The target is a polymorphic toxin type 30 domain-containing protein from Actinomycetes.

Target sequence, possibly a single domain: MRALKPDPNGGAQKGIEYKRKDPETGNTVRLRVHDKDGTAPEGSNAANGDVYRISIGGRYQDEAGNLYHRQVHNPNSPNYNAAAANRTHIPWPSQHPLPY

Starting nanobody, numbered sequentially along the chain: QVQLVESGGGLAQAGGSLRLSCAASGRTSDILEVAWFRQPPGKEREFVAAGQTESEKTYYADSVKGRFTISRDNAKNTVYLQMNSLKPEDTAVYYCAAIEFVTGLYGKLYFYWGQGTQVTVSS

The predicted pose of the binder on its target:
Amino acid sequence: MRALKPDPNGGAQKGIEYKRKDPETGNTVRLRVHDKDGTAPEGSNAANGDVYRISIGGRYQDEAGNLYHRQVHNPNSPNYNAAAANRTHIPWPSQHPLPY
Amino acid sequence: QVQLVESGGGLAQAGGSLRLSCAASGRTSDILEVAWFRQPPGKEREFVAAGQTESEKTYYADSVKGRFTISRDNAKNTVYLQMNSLKPEDTAVYYCAAIEFVTGLYGKLYFYWGQGTQVTVSS
Repeated sequence: MRALKPDPNGGAQKGIEYKRKDPETGNTVRLRVHDKDGTAPEGSNAANGDVYRISIGGRYQDEAGNLYHRQVHNPNSPNYNAAAANRTHIPWPSQHPLPY
Repeated sequence: QVQLVESGGGLAQAGGSLRLSCAASGRTSDILEVAWFRQPPGKEREFVAAGQTESEKTYYADSVKGRFTISRDNAKNTVYLQMNSLKPEDTAVYYCAAIEFVTGLYGKLYFYWGQGTQVTVSS
């Protein structure tokens, strides 16, 4: 687990990343938690508060367990999907302590 | 399921020491982090210290750096908070908390709290 650097462009200022390798699949599994991102699209989960993201083998996961391409958030990619990009930024439960 | 139980709280004099324990039981193999939080009287809960289970990385609130040390005994599934040079401002209910990250076809987070242990530091 490591601390994320503050984004100098007004994005997230606090966060952590946890990373491990799944020994059965060889996939890198990543958990990333960060505070409100001022550069995120207006009305998005990341713009509204603390969020987390889970990725498995570089693909992002929504709350239902669906996996999306690593470029799902990139408007310049053919894999871009704004709704899925938002769903993969899952709101941190407000009653639970932040890990930073 | 994971269960967390704090112990070691009590009354201390300013300048004194206490050691808190957080014993974890149940399925503990996927715990990422154990942290200590405290809630002073009339204030919101605040972060104190955290330790990762898969590394030796530790993190401290600025108000406790150099005075408090988090450690763990993996054989006992127990995390400790050694509190030295206690101040009246350290008076609070101390909670341990854990984050479990279960992986497989997809990942899932689980969050656990202990019931808390009271620490009172008299001047």

All structures and binding effects described here are computed estimates that only experiments could confirm.

The first candidate, Q52→E + T103→F, had reduced predicted binding. In the starting nanobody, Q52 in CDR2 hydrogen-bonded to the backbone of target M1, while T103 in CDR3 hydrogen-bonded to target R20 and lay against V29. Phenylalanine cannot supply that polar bond, but the candidate had no reliable pose in which to check this. The starting sequence remained the working design.

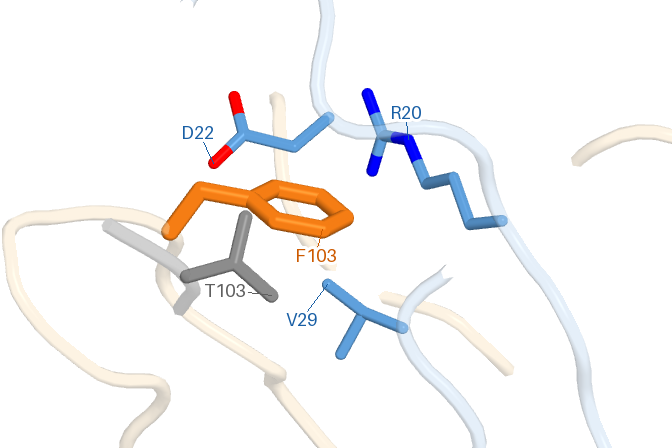
T103→F near target R20, D22 and V29, with the old side chain gray, the new one orange and target residues blue. Throughout, dashed lines are the polar contacts of just the one model drawn; the discussion ignores those that don't recur across predictions.

With E54→D + G107→Y, computed binding went down. The shorter acid in CDR2 traded a hydrogen bond to target Y18 for a salt bridge with R20, and the CDR3 tyrosine reached target D22, V29 and I56. However, the pose shifted, separating binder F101 from target Y18 and L31 and breaking binder Q52's backbone bond. Those losses may have outweighed the gains.

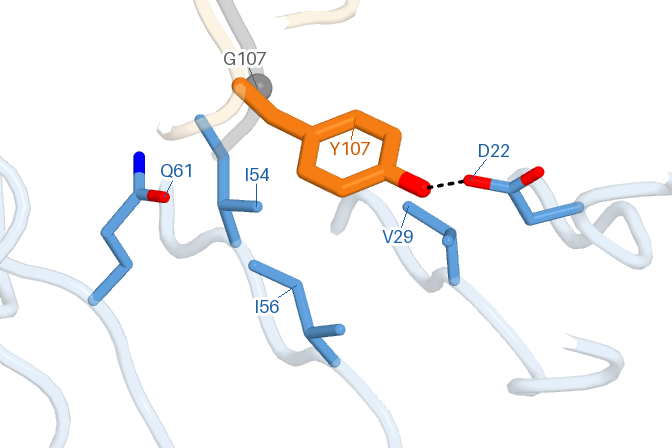
G107→Y with target D22, V29, I54, I56 and Q61.

F101→P + G104→F was predicted to destabilize the complex severely. Binder F101 had covered target Y18, V29, L31 and I54 and made a backbone hydrogen bond to R20, whereas G104 had no steady partner. No trustworthy pose emerged, but replacing a large ring with proline and a glycine with phenylalanine could have distorted CDR3.

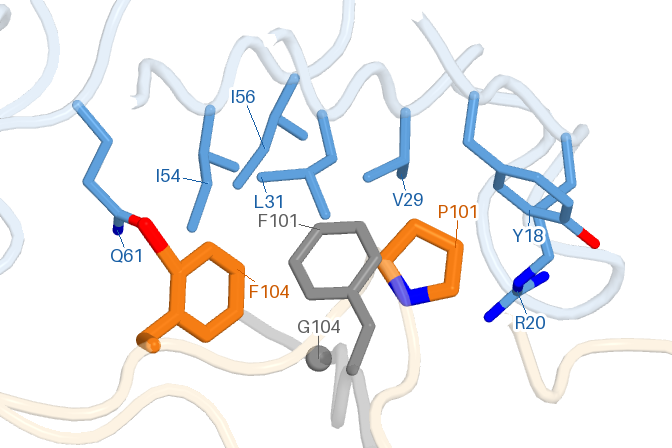
F101→P + G104→F near target Y18, R20, V29, L31 and I54.

Predicted affinity decreased sharply for I99→Q + F111→P. Both CDR3 residues had rested on the target's C-terminal loop, I99 on P99 and F111 on W92, P93 and H96. The new pose was uncertain, though rings like these generally suit broad, nonpolar partners.

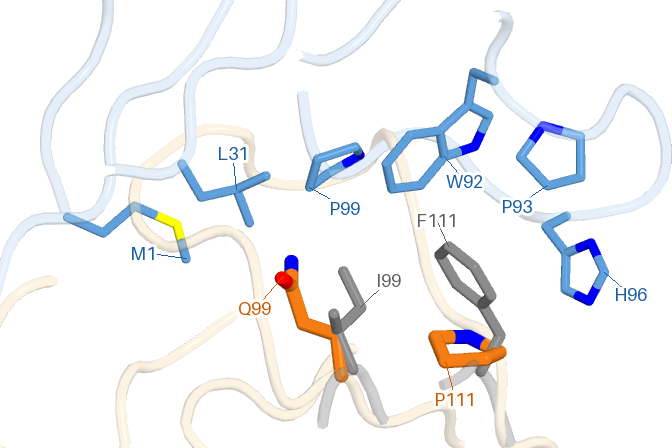
I99→Q + F111→P, overlaid on the earlier pose, near target W92, P93, H96 and P99.

T103→N + L109→I lowered predicted binding. Binder L109, in CDR3, had nestled against target L31 and Y52. Isoleucine is equally nonpolar but branches closer to the backbone, so shape may have mattered. Without a dependable pose, the change at 103 was just as plausible a cause.

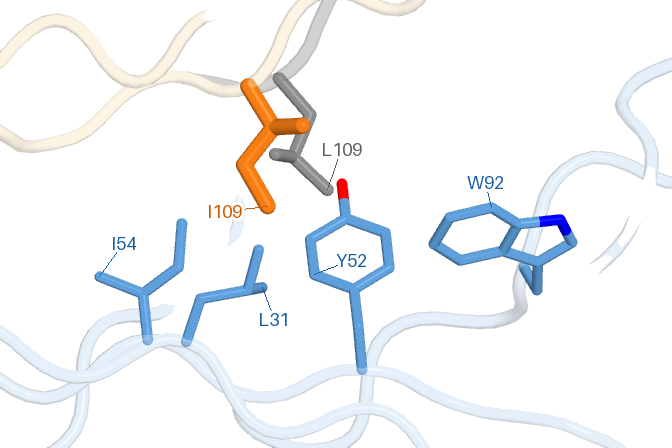
L109→I beside target L31, Y52, I54 and W92.

For Y59→I + T103→R, computed binding fell. Binder Y59 in CDR2 had only grazed target R2 and A3. Arginine at 103 would have brought positive charge near target R20, although the candidate could not be placed well enough to show repulsion.

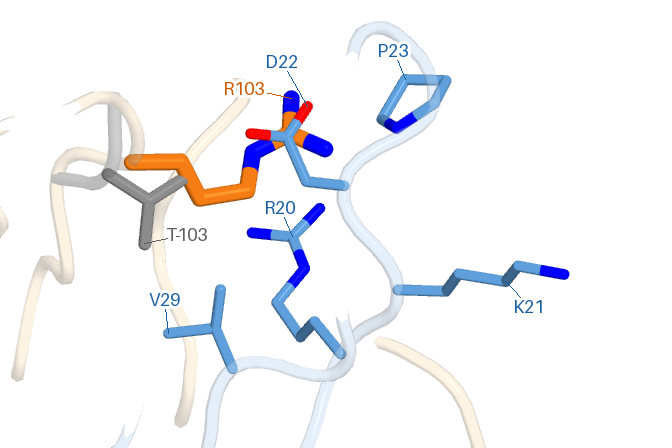
T103→R near target R20, K21, D22 and V29.

The pair L32→Y + Y106→I was predicted to destabilize the complex. Binder L32 in CDR1 had touched target M1 and Y18, and Y106 in CDR3 had lain over target Q61 and G65. One side chain grew and the other lost its flat ring, but the pose was too uncertain to show which mattered.

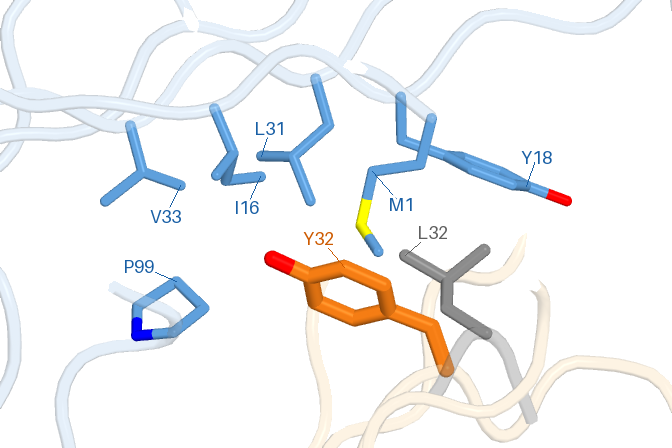
L32→Y near target M1, I16, Y18 and L31.

Combining L32→G + F101→M + G107→D greatly reduced predicted affinity, and no reliable pose was found. Binder L32 and F101 had both packed against target Y18, so trimming them together probably weakened that nonpolar patch. Aspartate also added charge where G107 had simply made a backbone bond to target Q61.

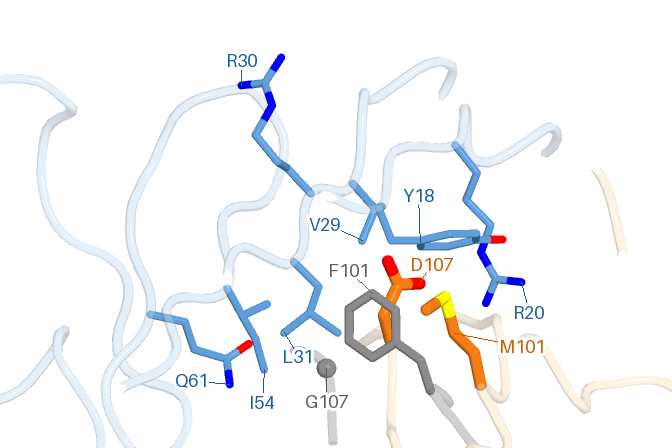
F101→M + G107→D, overlaid on the earlier pose, near target Y18, R20, V29 and Q61.

Computed binding went down with Y106→M + F111→R. The methionine only brushed target E63 and A64, and the arginine found no lasting partner in place of target W92, P93 and H96. The binder shifted, with framework F47 taking over from F37 on target P97, which apparently did not compensate for the two lost rings.

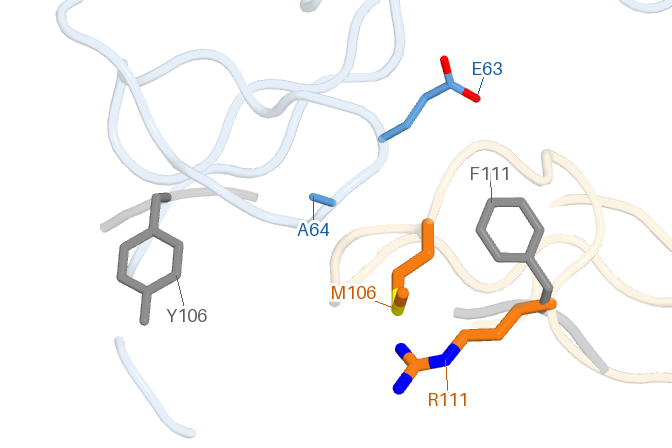
Y106→M + F111→R near target E63 and A64, with the old binder overlaid on the new pose.

K57→L + T103→K decreased predicted affinity. Binder K57 in CDR2 had made only glancing contact with target M1, and neither new residue engaged the target steadily. Losing the threonine's contacts with target R20 and V29 was the likelier cost.

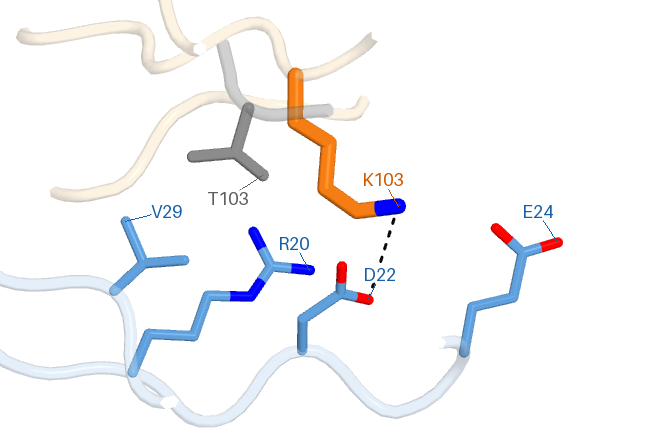
T103→K near target R20, D22, E24 and V29.

With I99→H + T103→Y + F111→L, predicted binding dropped steeply. The mutations altered both the contact with target R20 and the packing on the target's C-terminal loop. No credible pose remained to separate these effects.

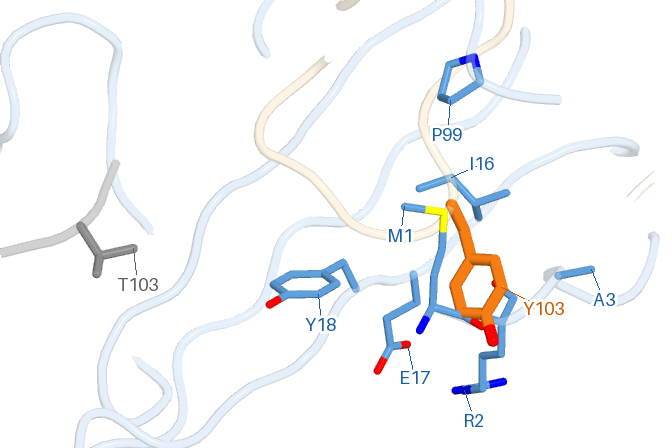
T103→Y, overlaid on the earlier pose, with target M1, I16, Y18 and P99.

T103→S + F111→L was predicted to destabilize the complex strongly, again without a settled pose. Serine retained a hydroxyl, and the large drop echoed the previous candidate, which shared F111→L. This suggested, without isolating it, that leucine was a poor substitute for the ring against target W92, P93 and H96.

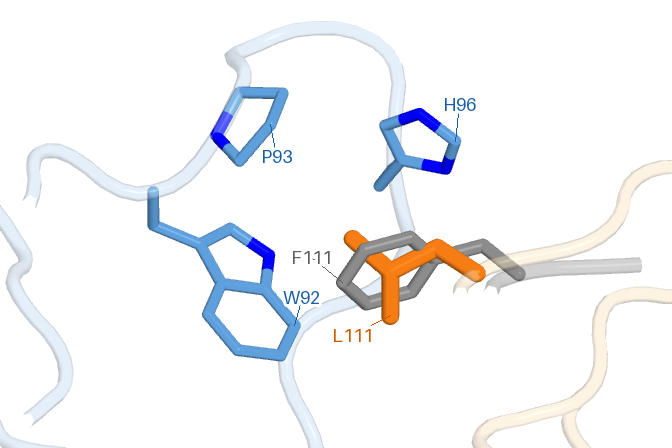
F111→L beside target W92, P93 and H96.

Predicted binding was reduced by T103→D + L109→M. In principle, aspartate could pair with target R20 and methionine could cover target L31 and Y52, but no dependable pose supported either idea. The working design was still the starting sequence.

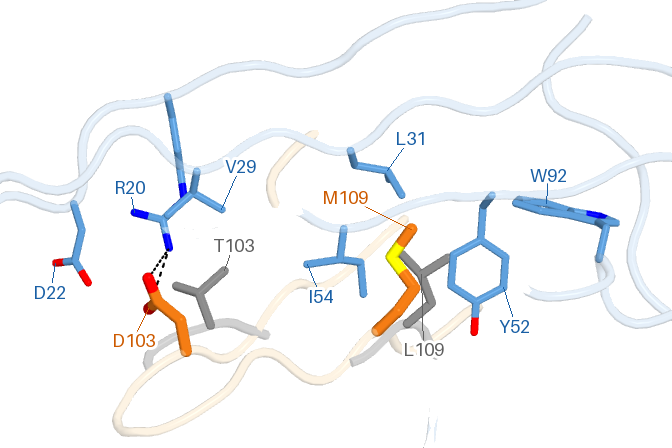
T103→D + L109→M near target R20, D22, L31 and Y52.

With E33→I + K57→S, computed binding went up substantially. CDR1 position 33 moved from target M1 to Y18, offering the ring a nonpolar partner, while the small serine fitted against M1 and hydrogen-bonded to its backbone. The pose shifted, and binder L32 gained target K19, R20 and L31, although binder F101 left Y18 and L31 and binder E54 lost its bond to Y18. Closer CDR1 packing plausibly explained the gain, and both mutations entered the working design.

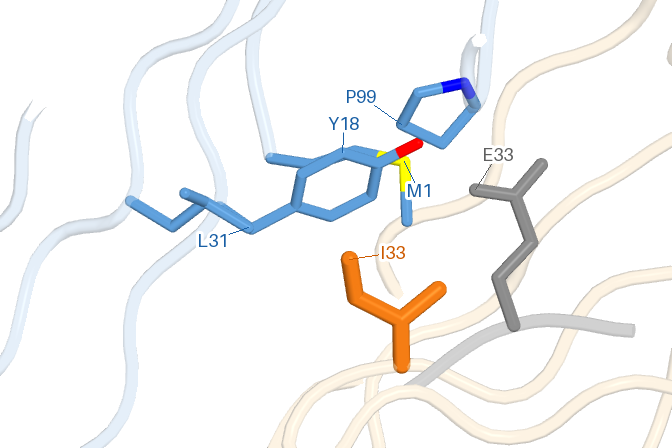
E33→I with target M1, Y18, L31 and P99.

On that background, T58→F + L109→W sharply decreased predicted affinity. Binder T58 in CDR2 had scarcely met target M1, and its replacement made no steady contact. The tryptophan left target Y52 and W92 for Y18, V29 and I54, keeping L31. Its bulk probably displaced CDR1, since binder D30 lost its salt bridge with target R20 and binder L32 lost K19 and L31. The pair was dropped.

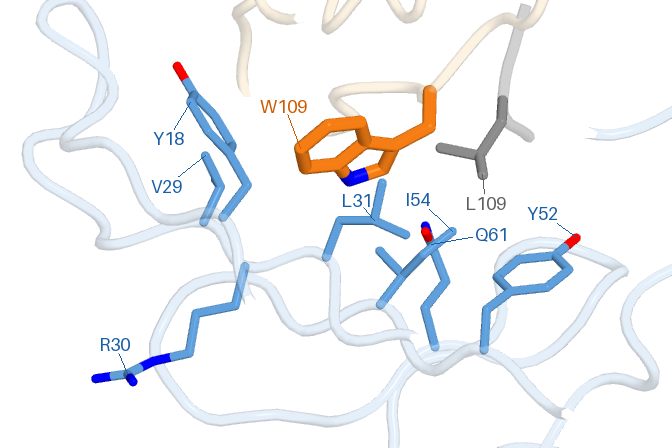
L109→W among target Y18, V29, L31, Y52 and I54.

Q52→E + T103→Y was predicted to stabilize the complex. Like the glutamine in the working design, the glutamate hydrogen-bonded to the backbone of target M1 and K19, and it added packing against K19. Position 103 exchanged a hydrogen bond to target D22 for contact with I56, and binder S29 gained a backbone bond to target R20. Both mutations had appeared in earlier candidates with lower predicted binding, so their value seemed to depend on the pose or on accompanying changes. Both were carried forward.

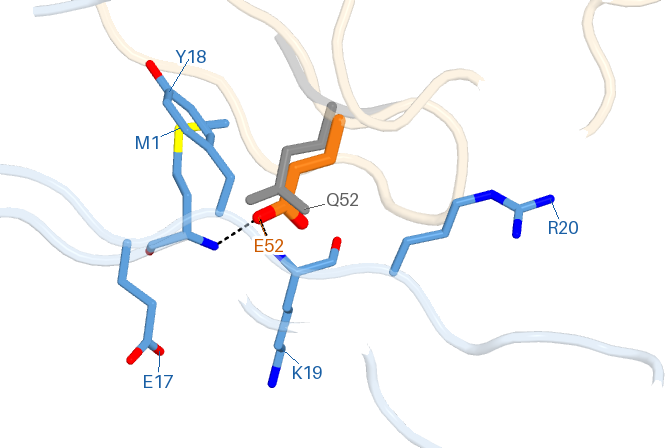
Q52→E with target M1, Y18, K19 and R20.

For E54→D + F101→I + G107→Y, predicted affinity increased. The aspartate kept the salt bridge that E54 now made with target R20 and added a bond to the K21 backbone. The isoleucine held target V29 and I54 but gave up I56 for R20. The tyrosine covered target D22, V29 and I56, hydrogen-bonded to D22, T25 and N27, and preserved the backbone bond to Q61. These gains apparently outweighed some lost packing and the approach of binder D30 to like-charged target D22. The second candidate had included two of these mutations, so the altered pose or the room freed at 101 may have made the difference. All three were kept.

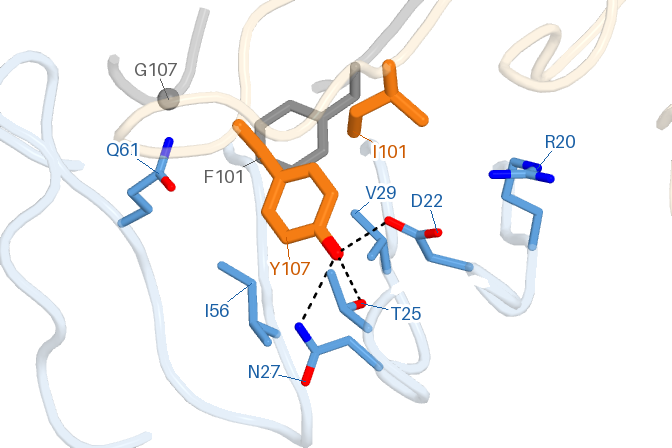
F101→I + G107→Y with target R20, D22, T25, N27, V29 and I56.

This working design was the best overall, with a confidently modelled interface and predicted binding far above the start. It carried E33→I + Q52→E + E54→D + K57→S + F101→I + T103→Y + G107→Y.

Final sequence: QVQLVESGGGLAQAGGSLRLSCAASGRTSDILIVAWFRQPPGKEREFVAAGETDSESTYYADSVKGRFTISRDNAKNTVYLQMNSLKPEDTAVYYCAAIEIVYGLYYKLYFYWGQGTQVTVSS

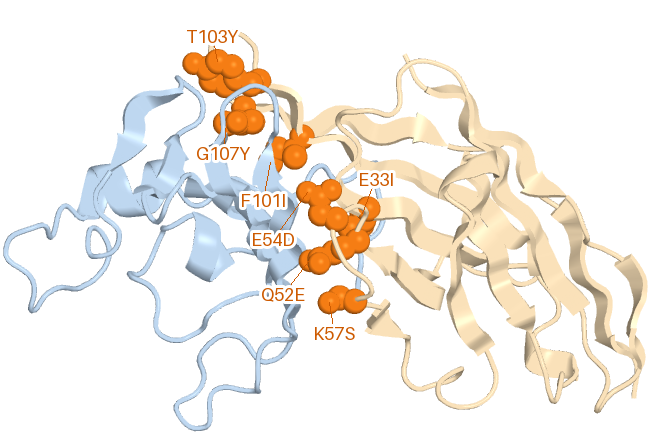
The final complex, with the target pale blue, the binder pale orange and the mutated side chains as orange spheres.

The predictions favored a binder that covered the target's strands with well-fitted nonpolar side chains: L32 and I33 on target Y18, I101 on target V29 and I54, and L109 on target L31 and Y52. Polar partners lined that patch, with binder E52 at the backbone of target M1 and K19, a small S57 beside M1, and acidic D54 at target R20. Binder tyrosines suited the neighboring loops, 103 at target T25, 106 at Q61 to G65, and 107 reaching D22, T25 and N27. The target's C-terminal loop favored nonpolar and aromatic partners, namely binder I99, F111 and framework F37, F47 and W113.

The predictions argued against proline at binder 101 or 111, losing the rings at 106 or 111, polar residues at 99, and replacing the leucines at 32 or 109, especially with glycine at 32 or tryptophan at 109. Because mutations always came in groups, these preferences were inferences about combinations, and a side chain disfavored in one setting could still suit another.